# Substitutions in a minibinder against the UPF0102 protein ENV98_00765

The target was the UPF0102 protein ENV98_00765, from the bacterial candidate phyla, and the starting design was a 90-residue minibinder.

Target sequence: MDPRNLGRLGERVAEKFLKKKGYQILSRNFKRKWGELDLVGKKKGKIIFFEVKTSLEKEGFSPENKINRKKKSQLCKISRLYLSENKFPTETPSQIDIIAITISPNHRIRIRHYQNALEDNYY

Starting design: NEERREELIREASSFLAIALILLFNPNDDKIDIDIGDKNFKNKKDLFKYLKKQLKKLLKEAKKEDEDDIVFFIEAMLEEIEEEMEEIKKR

Co-folded model of the target and the binder:
Amino acid sequence: MDPRNLGRLGERVAEKFLKKKGYQILSRNFKRKWGELDLVGKKKGKIIFFEVKTSLEKEGFSPENKINRKKKSQLCKISRLYLSENKFPTETPSQIDIIAITISPNHRIRIRHYQNALEDNYY
Amino acid sequence: NEERREELIREASSFLAIALILLFNPNDDKIDIDIGDKNFKNKKDLFKYLKKQLKKLLKEAKKEDEDDIVFFIEAMLEEIEEEMEEIKKR
């Protein structure tokens, strides 16, 4: 199975979910050689950077809570680049969320939204 | 009602799984897949069938307020349409 196609489906699912929840989608697949943003949205004046995680089975693991330090650093860097390139003010409220899409062993499909999921005191 | 909701989830998940397998198998345009008493020998015919079944289930999922299933079916229908268009170009 080609993981690129699963990821693309997951991003489409995430976008539909977010639009129903009232987010305006600003960007898809904002990419540089060193990092990428899956989806960028806006709601109530805040910019939200969405990391989309799609898996076929729940294996007793919660991947949305296990973004490693390197990935966190990459997401923070590319998020700042996005804001700068699109000329958002320096103090624009923003956050990074995780959208987790899973298929359970009983063929149950679940979408979970973890708001502000990378908010650690990280300096 | 609970039995009907569970059957809807099972049916939708089964068709979604078959569609995923077809979309992610780059090696074969020819297939030999049985669904119930139907046999499918090519991807185009199976995608047409899956699209029809998923559209039926989409209407039911909306009535049952199964939002997660609705979002997944809608996204999958888009993927199926794009793949069917690519097949036509061959």
């Amino acid at each position: 199975m080609d993981p690129r196609n699963l990821g693309r489906l997951g991003e489409r699912v995430a976008e539909k979910f977010l639009k129903k929840k009232g987010y305006q989608i600003l960007s898809r697949n904002f990419k540089r050689k060193w990092g990428e943003l899956d989806l960028v949205g806006k709601k109530k004046g805040k910019i939200i950077f969405f990391e989309v995680k799609t898996s076929l089975e729940k294996e007793g693991f919660s991947p949305e809570n296990k973004i490693n330090r390197k990935k966190k650093s990459q997401l923070c860097k590319i998020s700042r680049l996005y804001l700068s390139e699109n000329k958002f003010p320096t103090e624009t409220p923003s956050q990074i969320d995780i959208i987790a899409i899973t298929i359970s062993p009983n063929h149950r499909i679940r979408i979970r939204h973890y708001q502000n999921a990378l908010e650690d005191n990280y300096y | 009602n609970e039995e009907r909701r569970e059957e809807l989830i099972r049916e939708a998940s089964s068709f979604l799984a078959i569609a995923l397998i077809l979309l992610f198998n780059p090696n074969d345009d020819k297939i030999d897949i049985d669904i119930g008493d139907k046999n499918f020998k090519n991807k185009k015919d199976l995608f047409k069938y899956l699209k029809k079944q998923l559209k039926k289930l989409l209407k039911e999922a909306k009535k049952e307020d199964e939002d997660d299933i609705v979002f997944f079916i809608e996204a999958m229908l888009e993927e199926i349409e794009e793949e069917m268009e690519e097949i036509k170009k061959r």

All structures and outcomes here were computed predictions, with no experimental check.

The binder met the target through helices 1 and 3. On helix 1, Ser13 hydrogen-bonded to the backbone of target His107, while Leu20, Leu23 and Phe24 lay against the target's N-terminal region. On helix 3, Asp68 hydrogen-bonded to the backbone of target Ile111, and Phe71 and Phe72 covered a largely hydrophobic surface spanning helix and strands. Further along, binder Glu78, Glu79 and Glu82 formed salt bridges with a basic patch of target Arg8, Arg12 and Lys16.

Each candidate was built from the best design so far, called the parent, and compared with it. All substitutions were in the binder.

## 1. Positions 9 and 71

Isoleucine 9 to aspartate changed a helix 1 contact with target Arg108. Phenylalanine 71 to tyrosine changed the helix 3 ring lying against target Lys16, Phe17, Lys20 and Ile111. In the modelled complex, the pair was affinity-neutral, and the parent stayed.

Tyr71 kept the same neighbours, suggesting room for a hydroxyl. Asp9 only grazed the target, so the Arg108 contact appeared dispensable.

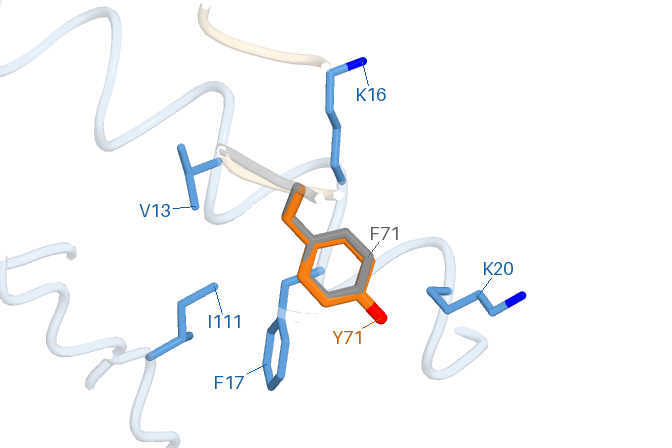
Phenylalanine 71 (old side chain, gray) to tyrosine (new, orange), with target Lys16, Phe17, Lys20 and Ile111 (blue). Here and below, any dashes link polar atoms that lie close in one sampled model; the text counts only contacts that most of the models share.

## 2. Positions 20 and 24

On helix 1, leucine 20 to phenylalanine altered a contact with target Leu9, and phenylalanine 24 to asparagine altered contacts with target Met1 and Asn5. The predicted call was unchanged binding, and neither was kept.

Phe20 additionally reached target Met1, Leu6 and Leu56, while Asn24 hydrogen-bonded to the backbone of target Asp2. Burial gained at one position may have offset burial lost at the other.

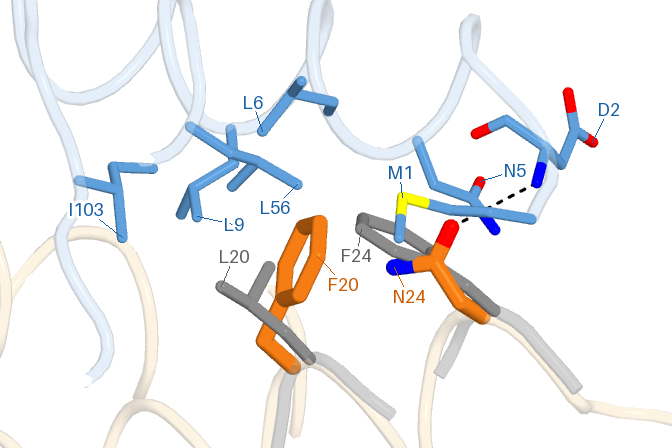
Leucine 20 to phenylalanine and phenylalanine 24 to asparagine, with target Met1, Asp2, Leu6, Leu9 and Leu56.

## 3. Positions 17 and 69

Alanine 17 to arginine, on helix 1, came with isoleucine 69 to valine, on helix 3. Ala17 had no lasting target contact, and Ile69 only brushed target Ile109. The pair left a much stronger predicted binder, which became the parent.

Arg17 lay against target Ile103 and hydrogen-bonded to its backbone, while Val69 remained peripheral. A long hydrogen-bond donor reaching the strand seemed the likelier cause, although neither substitution was tested alone.

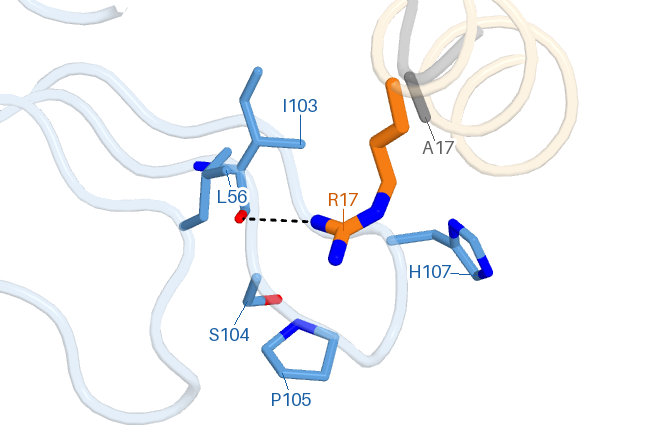
Alanine 17 to arginine, with target Leu56, Ile103, Ser104 and Pro105.

## 4. Positions 68 and 72

Helix 3 took aspartate 68 to methionine and phenylalanine 72 to isoleucine. Asp68 had bonded to the backbone of target Ile111, and Phe72 had touched target Val13, Ile101, Ile103 and Ile109. According to the prediction, this candidate bound far worse than the parent, and it was dropped.

Met68 touched target Arg110 and Ile111 without the hydrogen bond, and Ile72 no longer reached target Ile101. Losing the polar anchor on the strand was a plausible cost.

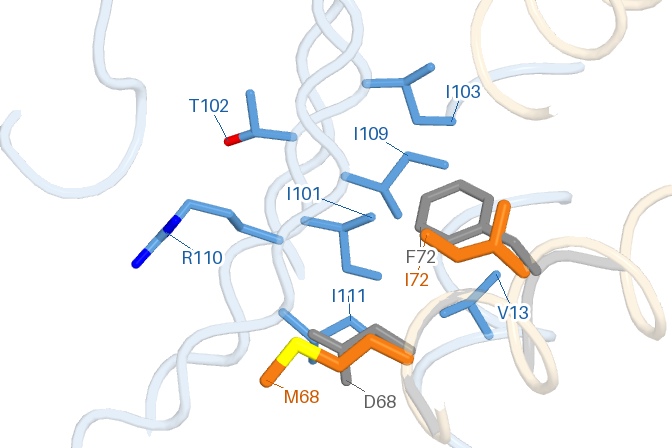
Phenylalanine 72 to isoleucine and aspartate 68 to methionine, with target Val13, Ile101, Ile109 and Ile111.

## 5. Positions 78 and 83

Glutamate 78 to arginine and glutamate 83 to lysine reversed charges on helix 3. Glu78 had salt-bridged target Arg12 and Lys16, while Glu83 had skimmed target Arg4. Against the parent, the candidate lost heavily on predicted affinity and was discarded.

Arg78 sat close to target Arg12, and Lys83 found no stable partner. Repulsion had probably replaced attraction at the basic patch.

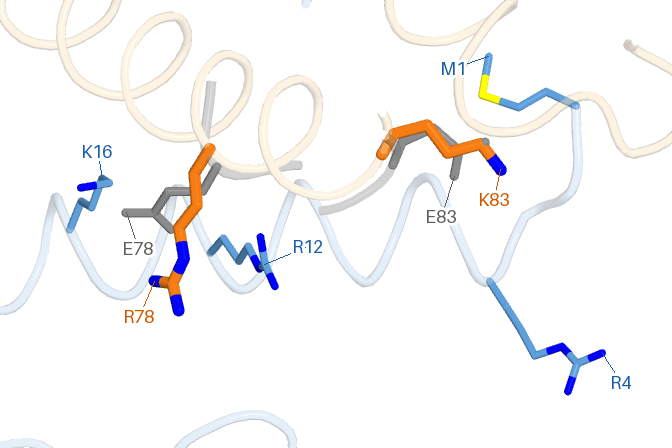
Glutamate 78 to arginine and glutamate 83 to lysine, with target Arg4, Arg12 and Lys16.

## 6. Positions 6, 10 and 17

Helix 1 received glutamate 6 to aspartate, arginine 10 to glutamine and arginine 17 to glutamate. Glu6 had no regular partner, Arg10 had touched target His107, and Arg17 had bonded to target Ile103. In simulations, the candidate was predicted to bind far less favorably than the parent, which stayed.

Asp6 remained uninvolved and Gln10 left target His107. Glu17 touched target Pro105 but made no backbone bond, presumably because a carboxylate cannot donate one to a carbonyl.

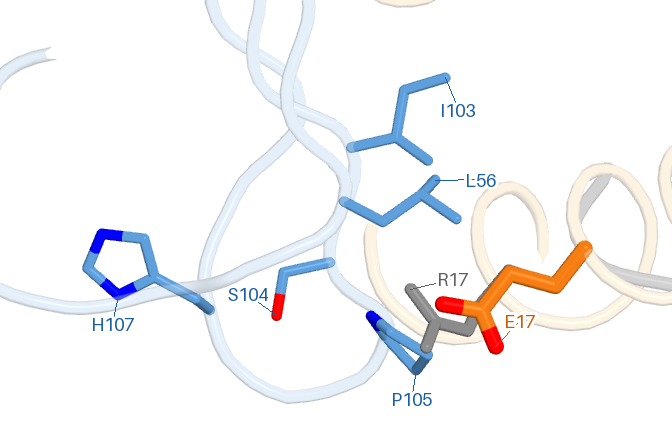
Arginine 17 to glutamate, with target Ile103, Pro105 and His107.

## 7. Positions 24 and 78

Phenylalanine 24 to leucine replaced the ring against target Asn5 and Leu6. Glutamate 78 to aspartate shortened the acid paired with target Arg12 and Lys16. The change was affinity-reducing in the modelled complex and was not kept.

Leu24 touched target Met1 and Asn5, and Asp78 retained its salt bridges. Poorer bridge geometry or less burial was possible, but the contacts gave no clear explanation.

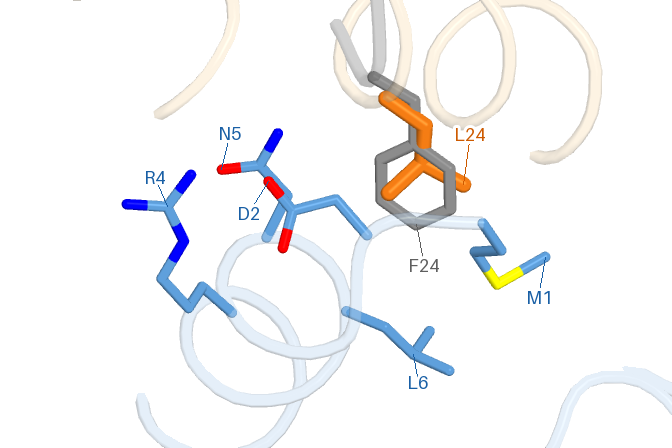
Phenylalanine 24 to leucine, with target Met1, Asn5 and Leu6.

## 8. Positions 13 and 23

Serine 13 to threonine and leucine 23 to isoleucine added beta branching to helix 1. Ser13 had hydrogen-bonded to target His107 and touched target Ile109, and Leu23 had rested on target Arg4. The predicted call was no real effect on binding, so the parent stood.

Thr13 made only glancing contacts, while Ile23 met target Asn5 with a backbone hydrogen bond. The loss and gain may have cancelled.

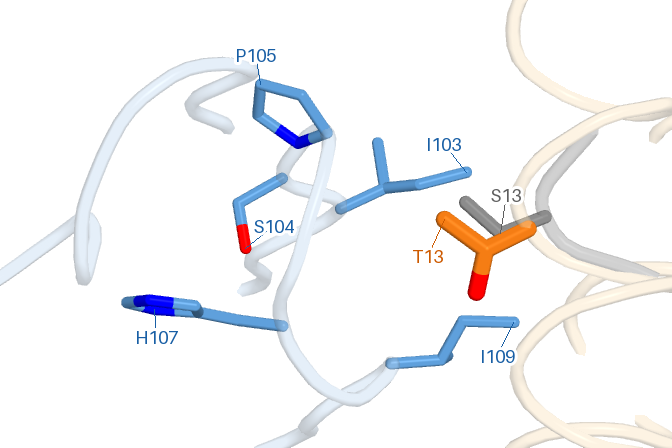
Serine 13 to threonine, with target Ser104, His107 and Ile109.

## 9. Positions 6 and 14

Glutamate 6 to aspartate returned, now with serine 14 to tyrosine. Glu6 lay off the interface, and Ser14 scarcely reached target His107. The pair left an equally good predicted binder and was not adopted.

Neither new residue engaged the target, suggesting that the loss in candidate 6 had come from positions 10 or 17.

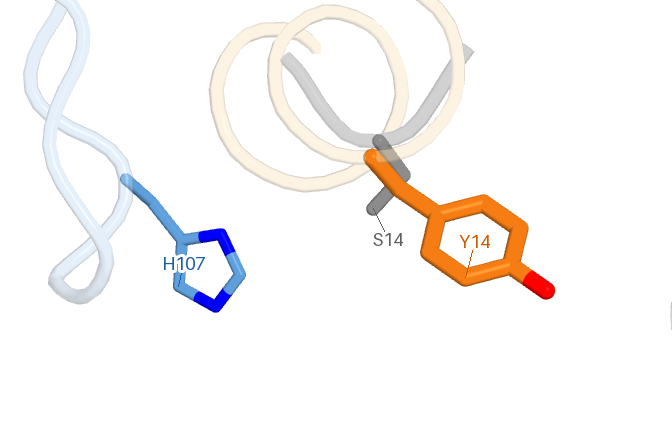
Serine 14 to tyrosine, with target His107.

## 10. Positions 24 and 71

Phenylalanine 24 to histidine changed the ring beside target Asn5 and Leu6. Phenylalanine 71 to tryptophan enlarged the one against target Lys16, Phe17, Lys20 and Ile111. The prediction had this candidate binding far worse than the parent, and it was dropped.

His24 bonded to the backbone of target Asp2. Trp71 kept its neighbours, but binder Asp68 lost its bond to target Ile111. The larger indole may have displaced that nearby anchor.

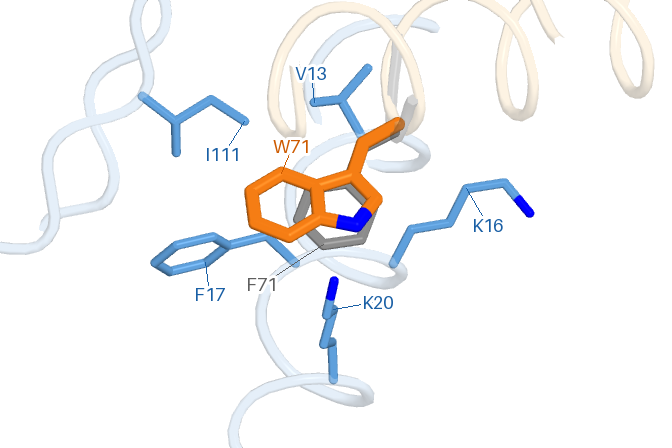
Phenylalanine 71 to tryptophan, with target Lys16, Phe17, Lys20 and Ile111.

## 11. Positions 14 and 76

Serine 14 to histidine, at the fringe near target His107, accompanied methionine 76 to isoleucine, on helix 3 against target Leu9. The candidate lost to the parent on predicted affinity and was set aside.

His14 made no lasting contact, Ile76 still met target Leu9, and binder Arg17 no longer lay against target Ile103. Branched isoleucine may have fitted less well than flexible methionine, though the contacts left this unresolved.

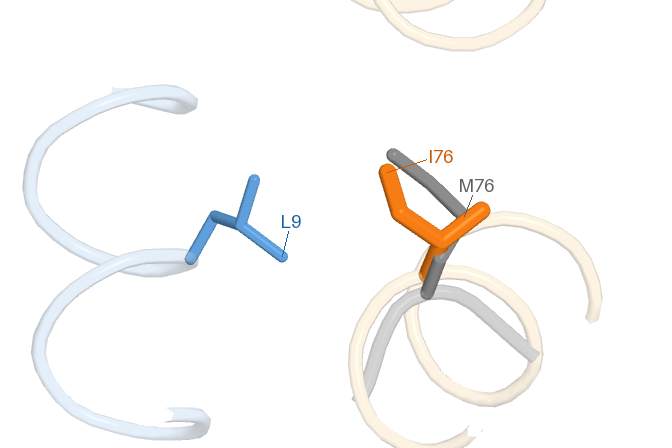
Methionine 76 to isoleucine, with target Leu9.

## 12. Positions 10, 75 and 82

This candidate combined arginine 10 to glutamate, alanine 75 to lysine and glutamate 82 to alanine. Arg10 had touched target His107, Ala75 had sat against target Arg12 and Val13, and Glu82 had bridged target Arg4, Arg8 and Arg12. In simulations, the candidate's computed binding was far less favorable than the parent's, and it was discarded.

The binder could not be placed reliably, so its new contacts were unknown. Crowding a lysine against the basic helix while removing an acid was a plausible cause.

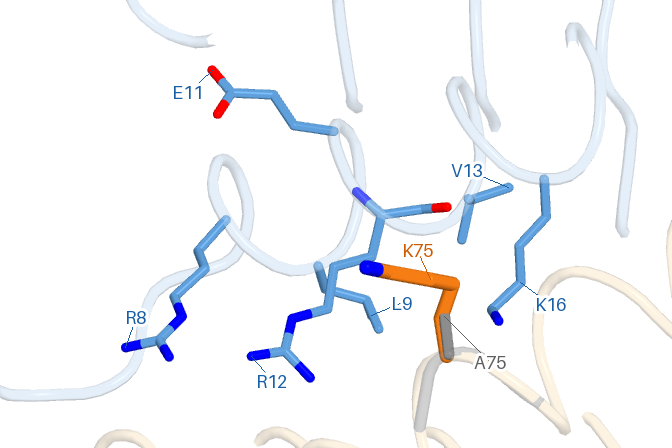
Alanine 75 to lysine, overlaid on the parent's pose, with target Arg12, Val13 and Lys16.

## 13. Positions 23 and 72

Leucine 23 to tryptophan enlarged the residue on target Arg4. Phenylalanine 72 to leucine changed the one among target Val13, Ile101, Ile103 and Ile109. The pair was strongly affinity-reducing in the model, and the parent stayed.

Trp23 met target Asn5, and Leu72 touched target Leu9 and Ile109. Binder Ser13, Arg17 and Leu20 all lost packing contacts, suggesting that helix 1 had shifted, with either substitution possibly responsible.

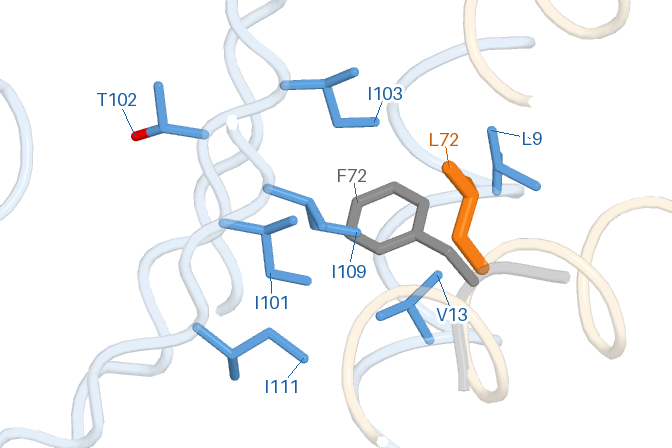
Phenylalanine 72 to leucine, with target Leu9, Val13, Ile103 and Ile109.

## 14. Positions 17 and 68

Arginine 17 to aspartate and aspartate 68 to proline replaced the residues bonded to the backbone of target Ile103 and Ile111, respectively. The predicted call was greatly reduced binding, and neither was kept.

Asp17 had no stable contact, and Pro68 simply rested on target Ile109. As in candidates 4 and 6, losing hydrogen bonds to the strands probably mattered.

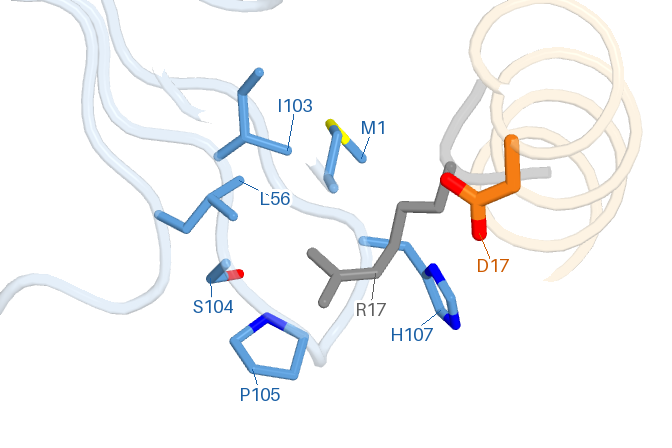
Arginine 17 to aspartate, with target Leu56, Ile103 and Pro105.

## 15. Positions 13, 21 and 72

Serine 13 to threonine, isoleucine 21 to tyrosine and phenylalanine 72 to alanine came together. Ser13 had engaged target His107 and Ile109, Ile21 had no steady partner, and Phe72 had covered target Val13, Ile101, Ile103 and Ile109. They left a stronger predicted binder, which became the parent.

Thr13 touched target Ser104, Tyr21 stayed off the interface, and Ala72 hardly reached the target. Binder Arg17 stopped packing against target Ile103 but gained target Pro105 and a backbone bond to target Leu56. Removing the ring may have let the helices resettle in a way that isoleucine and leucine had not, though alanine's share was not isolated.

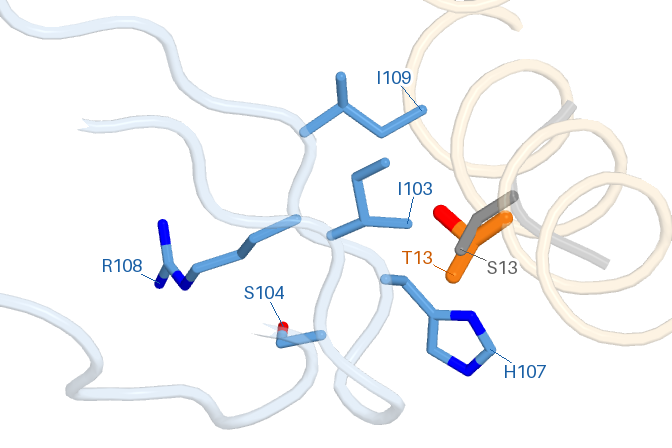
Serine 13 to threonine, with target Ser104, His107 and Ile109.

## 16. Positions 16 and 20

Helix 1 took leucine 16 to valine and leucine 20 to isoleucine. Leu16 had touched target Ile103 and Ile109, and Leu20 had touched target Leu6 and Leu9. The candidate won on predicted affinity and replaced the parent.

Val16 kept target Ile103, and Ile20 added target Leu56. Binder Thr13 now reached target Ile109, and Arg17 lay along target Ile103 and Ser104. The reshaped hydrophobic face probably seated the helix more closely.

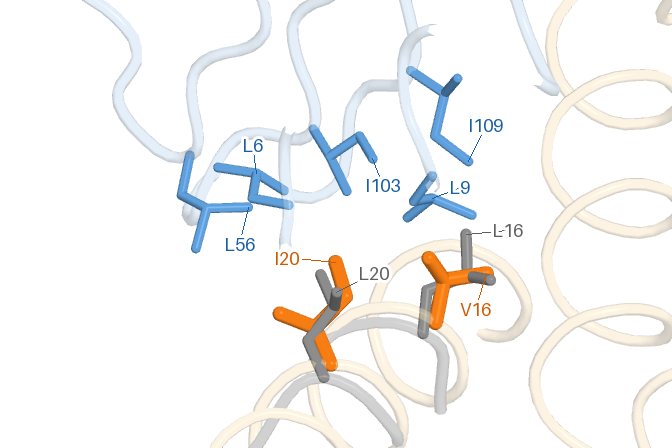
Leucine 20 to isoleucine and leucine 16 to valine, with target Leu6, Leu9, Leu56 and Ile103.

## 17. Positions 23, 74 and 83

The substitutions were leucine 23 to phenylalanine, glutamate 74 to aspartate and glutamate 83 to glutamine. Leu23 had touched target Arg4, Glu83 had salt-bridged it, and Glu74 had lain against target Lys16. In simulations, the candidate was predicted to bind less favorably than the parent, and it was dropped.

Asp74 kept its contact, Phe23 moved to target Asn5, and neutral Gln83 lost the bridge. Releasing target Arg4 was the likely cost.

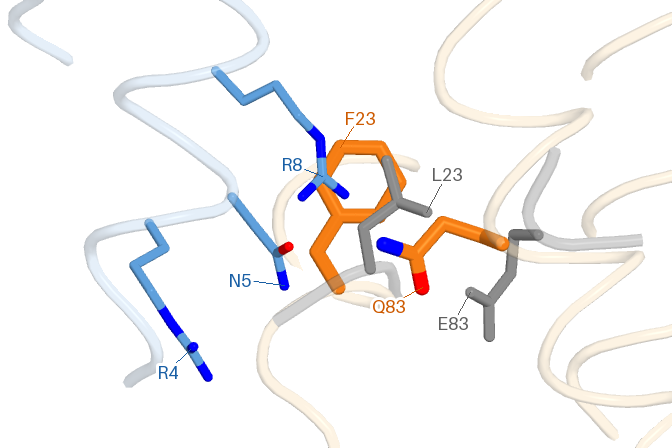
Leucine 23 to phenylalanine and glutamate 83 to glutamine, with target Arg4, Asn5 and Arg8.

## 18. Positions 13 and 78

Threonine 13 to isoleucine changed the residue against target His107 and Ile109. Glutamate 78 to tryptophan replaced the partner of target Arg12 and Lys16. The modelled change was sharply affinity-reducing, and the parent stayed.

Trp78 leaned on target Arg12 without salt bridges. Ile13 touched target Pro105, Arg108 and Ile109, while binder Arg10 and Arg17 lost contacts. Both lost charge pairing and a nudged helix 1 may have contributed.

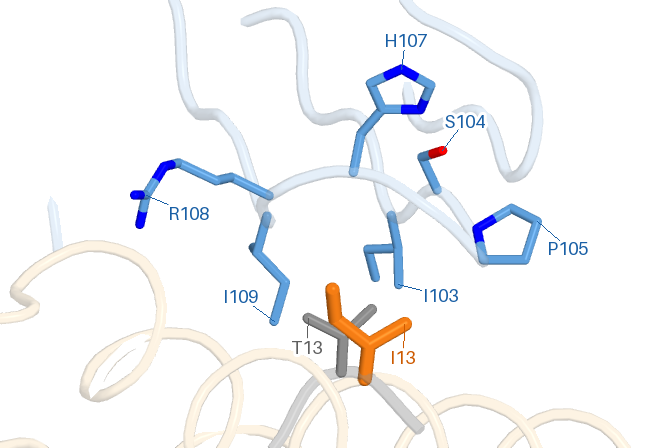
Threonine 13 to isoleucine, with target Pro105, His107, Arg108 and Ile109.

## 19. Positions 71, 72 and 82

Helix 3 received phenylalanine 71 to tyrosine, alanine 72 to leucine and glutamate 82 to tryptophan. Phe71 had touched target Lys16, Phe17, Lys20 and Ile111, Ala72 had met target Ile109, and Glu82 had bridged target Arg4 and Arg12. The predicted call was reduced binding, and none was kept.

Tyr71 lost target Ile111, and Trp82 made no bridges. Leu72 reached target Ile103, while binder Val16 and Arg17 lost their packing there. Missing charge and renewed crowding were both plausible causes.

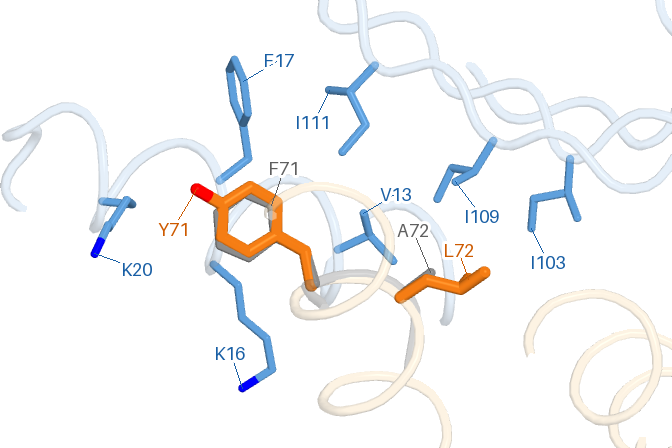
Phenylalanine 71 to tyrosine and alanine 72 to leucine, with target Phe17, Ile103, Ile109 and Ile111.

## The final design and what the target wanted

Candidate 16 was the best overall, with a confidently modelled interface and far better predicted binding than the start. It carried the new residues Thr13, Val16, Arg17, Ile20, Tyr21, Val69 and Ala72.

Final design: NEERREELIREATSFVRIAIYLLFNPNDDKIDIDIGDKNFKNKKDLFKYLKKQLKKLLKEAKKEDEDDVVFAIEAMLEEIEEEMEEIKKR

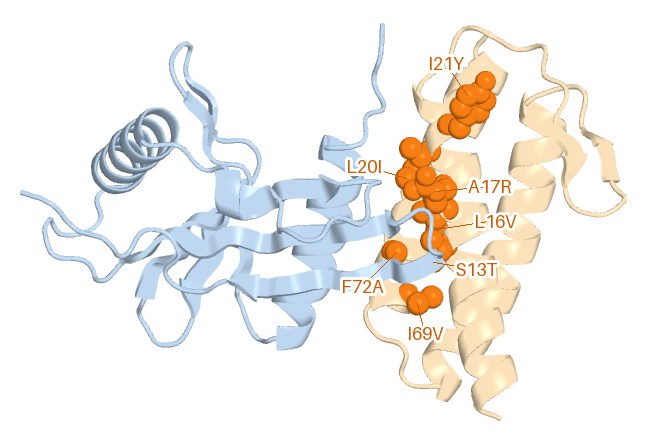
The final complex, with the target pale blue, the binder pale orange and side chains differing from the start as orange spheres.

Because substitutions always came in groups, preferences at single positions remained inferences. The predictions favored hydrogen bonds to the target's backbone, from binder Arg17 to target Leu56 and Ile103, and from binder Asp68 to target Ile111. Acids at 17, and methionine or proline at 68, accompanied large losses.

They also favored an acidic face on helix 3, with binder Glu78, Glu79, Glu82 and Glu83 opposite target Arg4, Arg8, Arg12 and Lys16. Every candidate that neutralized or reversed one of these charges fared worse.

Between these polar contacts, the predictions favored close fit over bulk: binder Thr13 beside the strands, Val16 and Ile20 on the target's aliphatic surface, alanines at 72 and 75, Met76 on target Leu9, and Phe71 against target Phe17. Tyrosine at 71 was tolerated in one candidate. Tryptophan at 71, lysine at 75, isoleucine at 13, and leucine or isoleucine at 72 appeared only in weaker predicted binders and were the choices to avoid.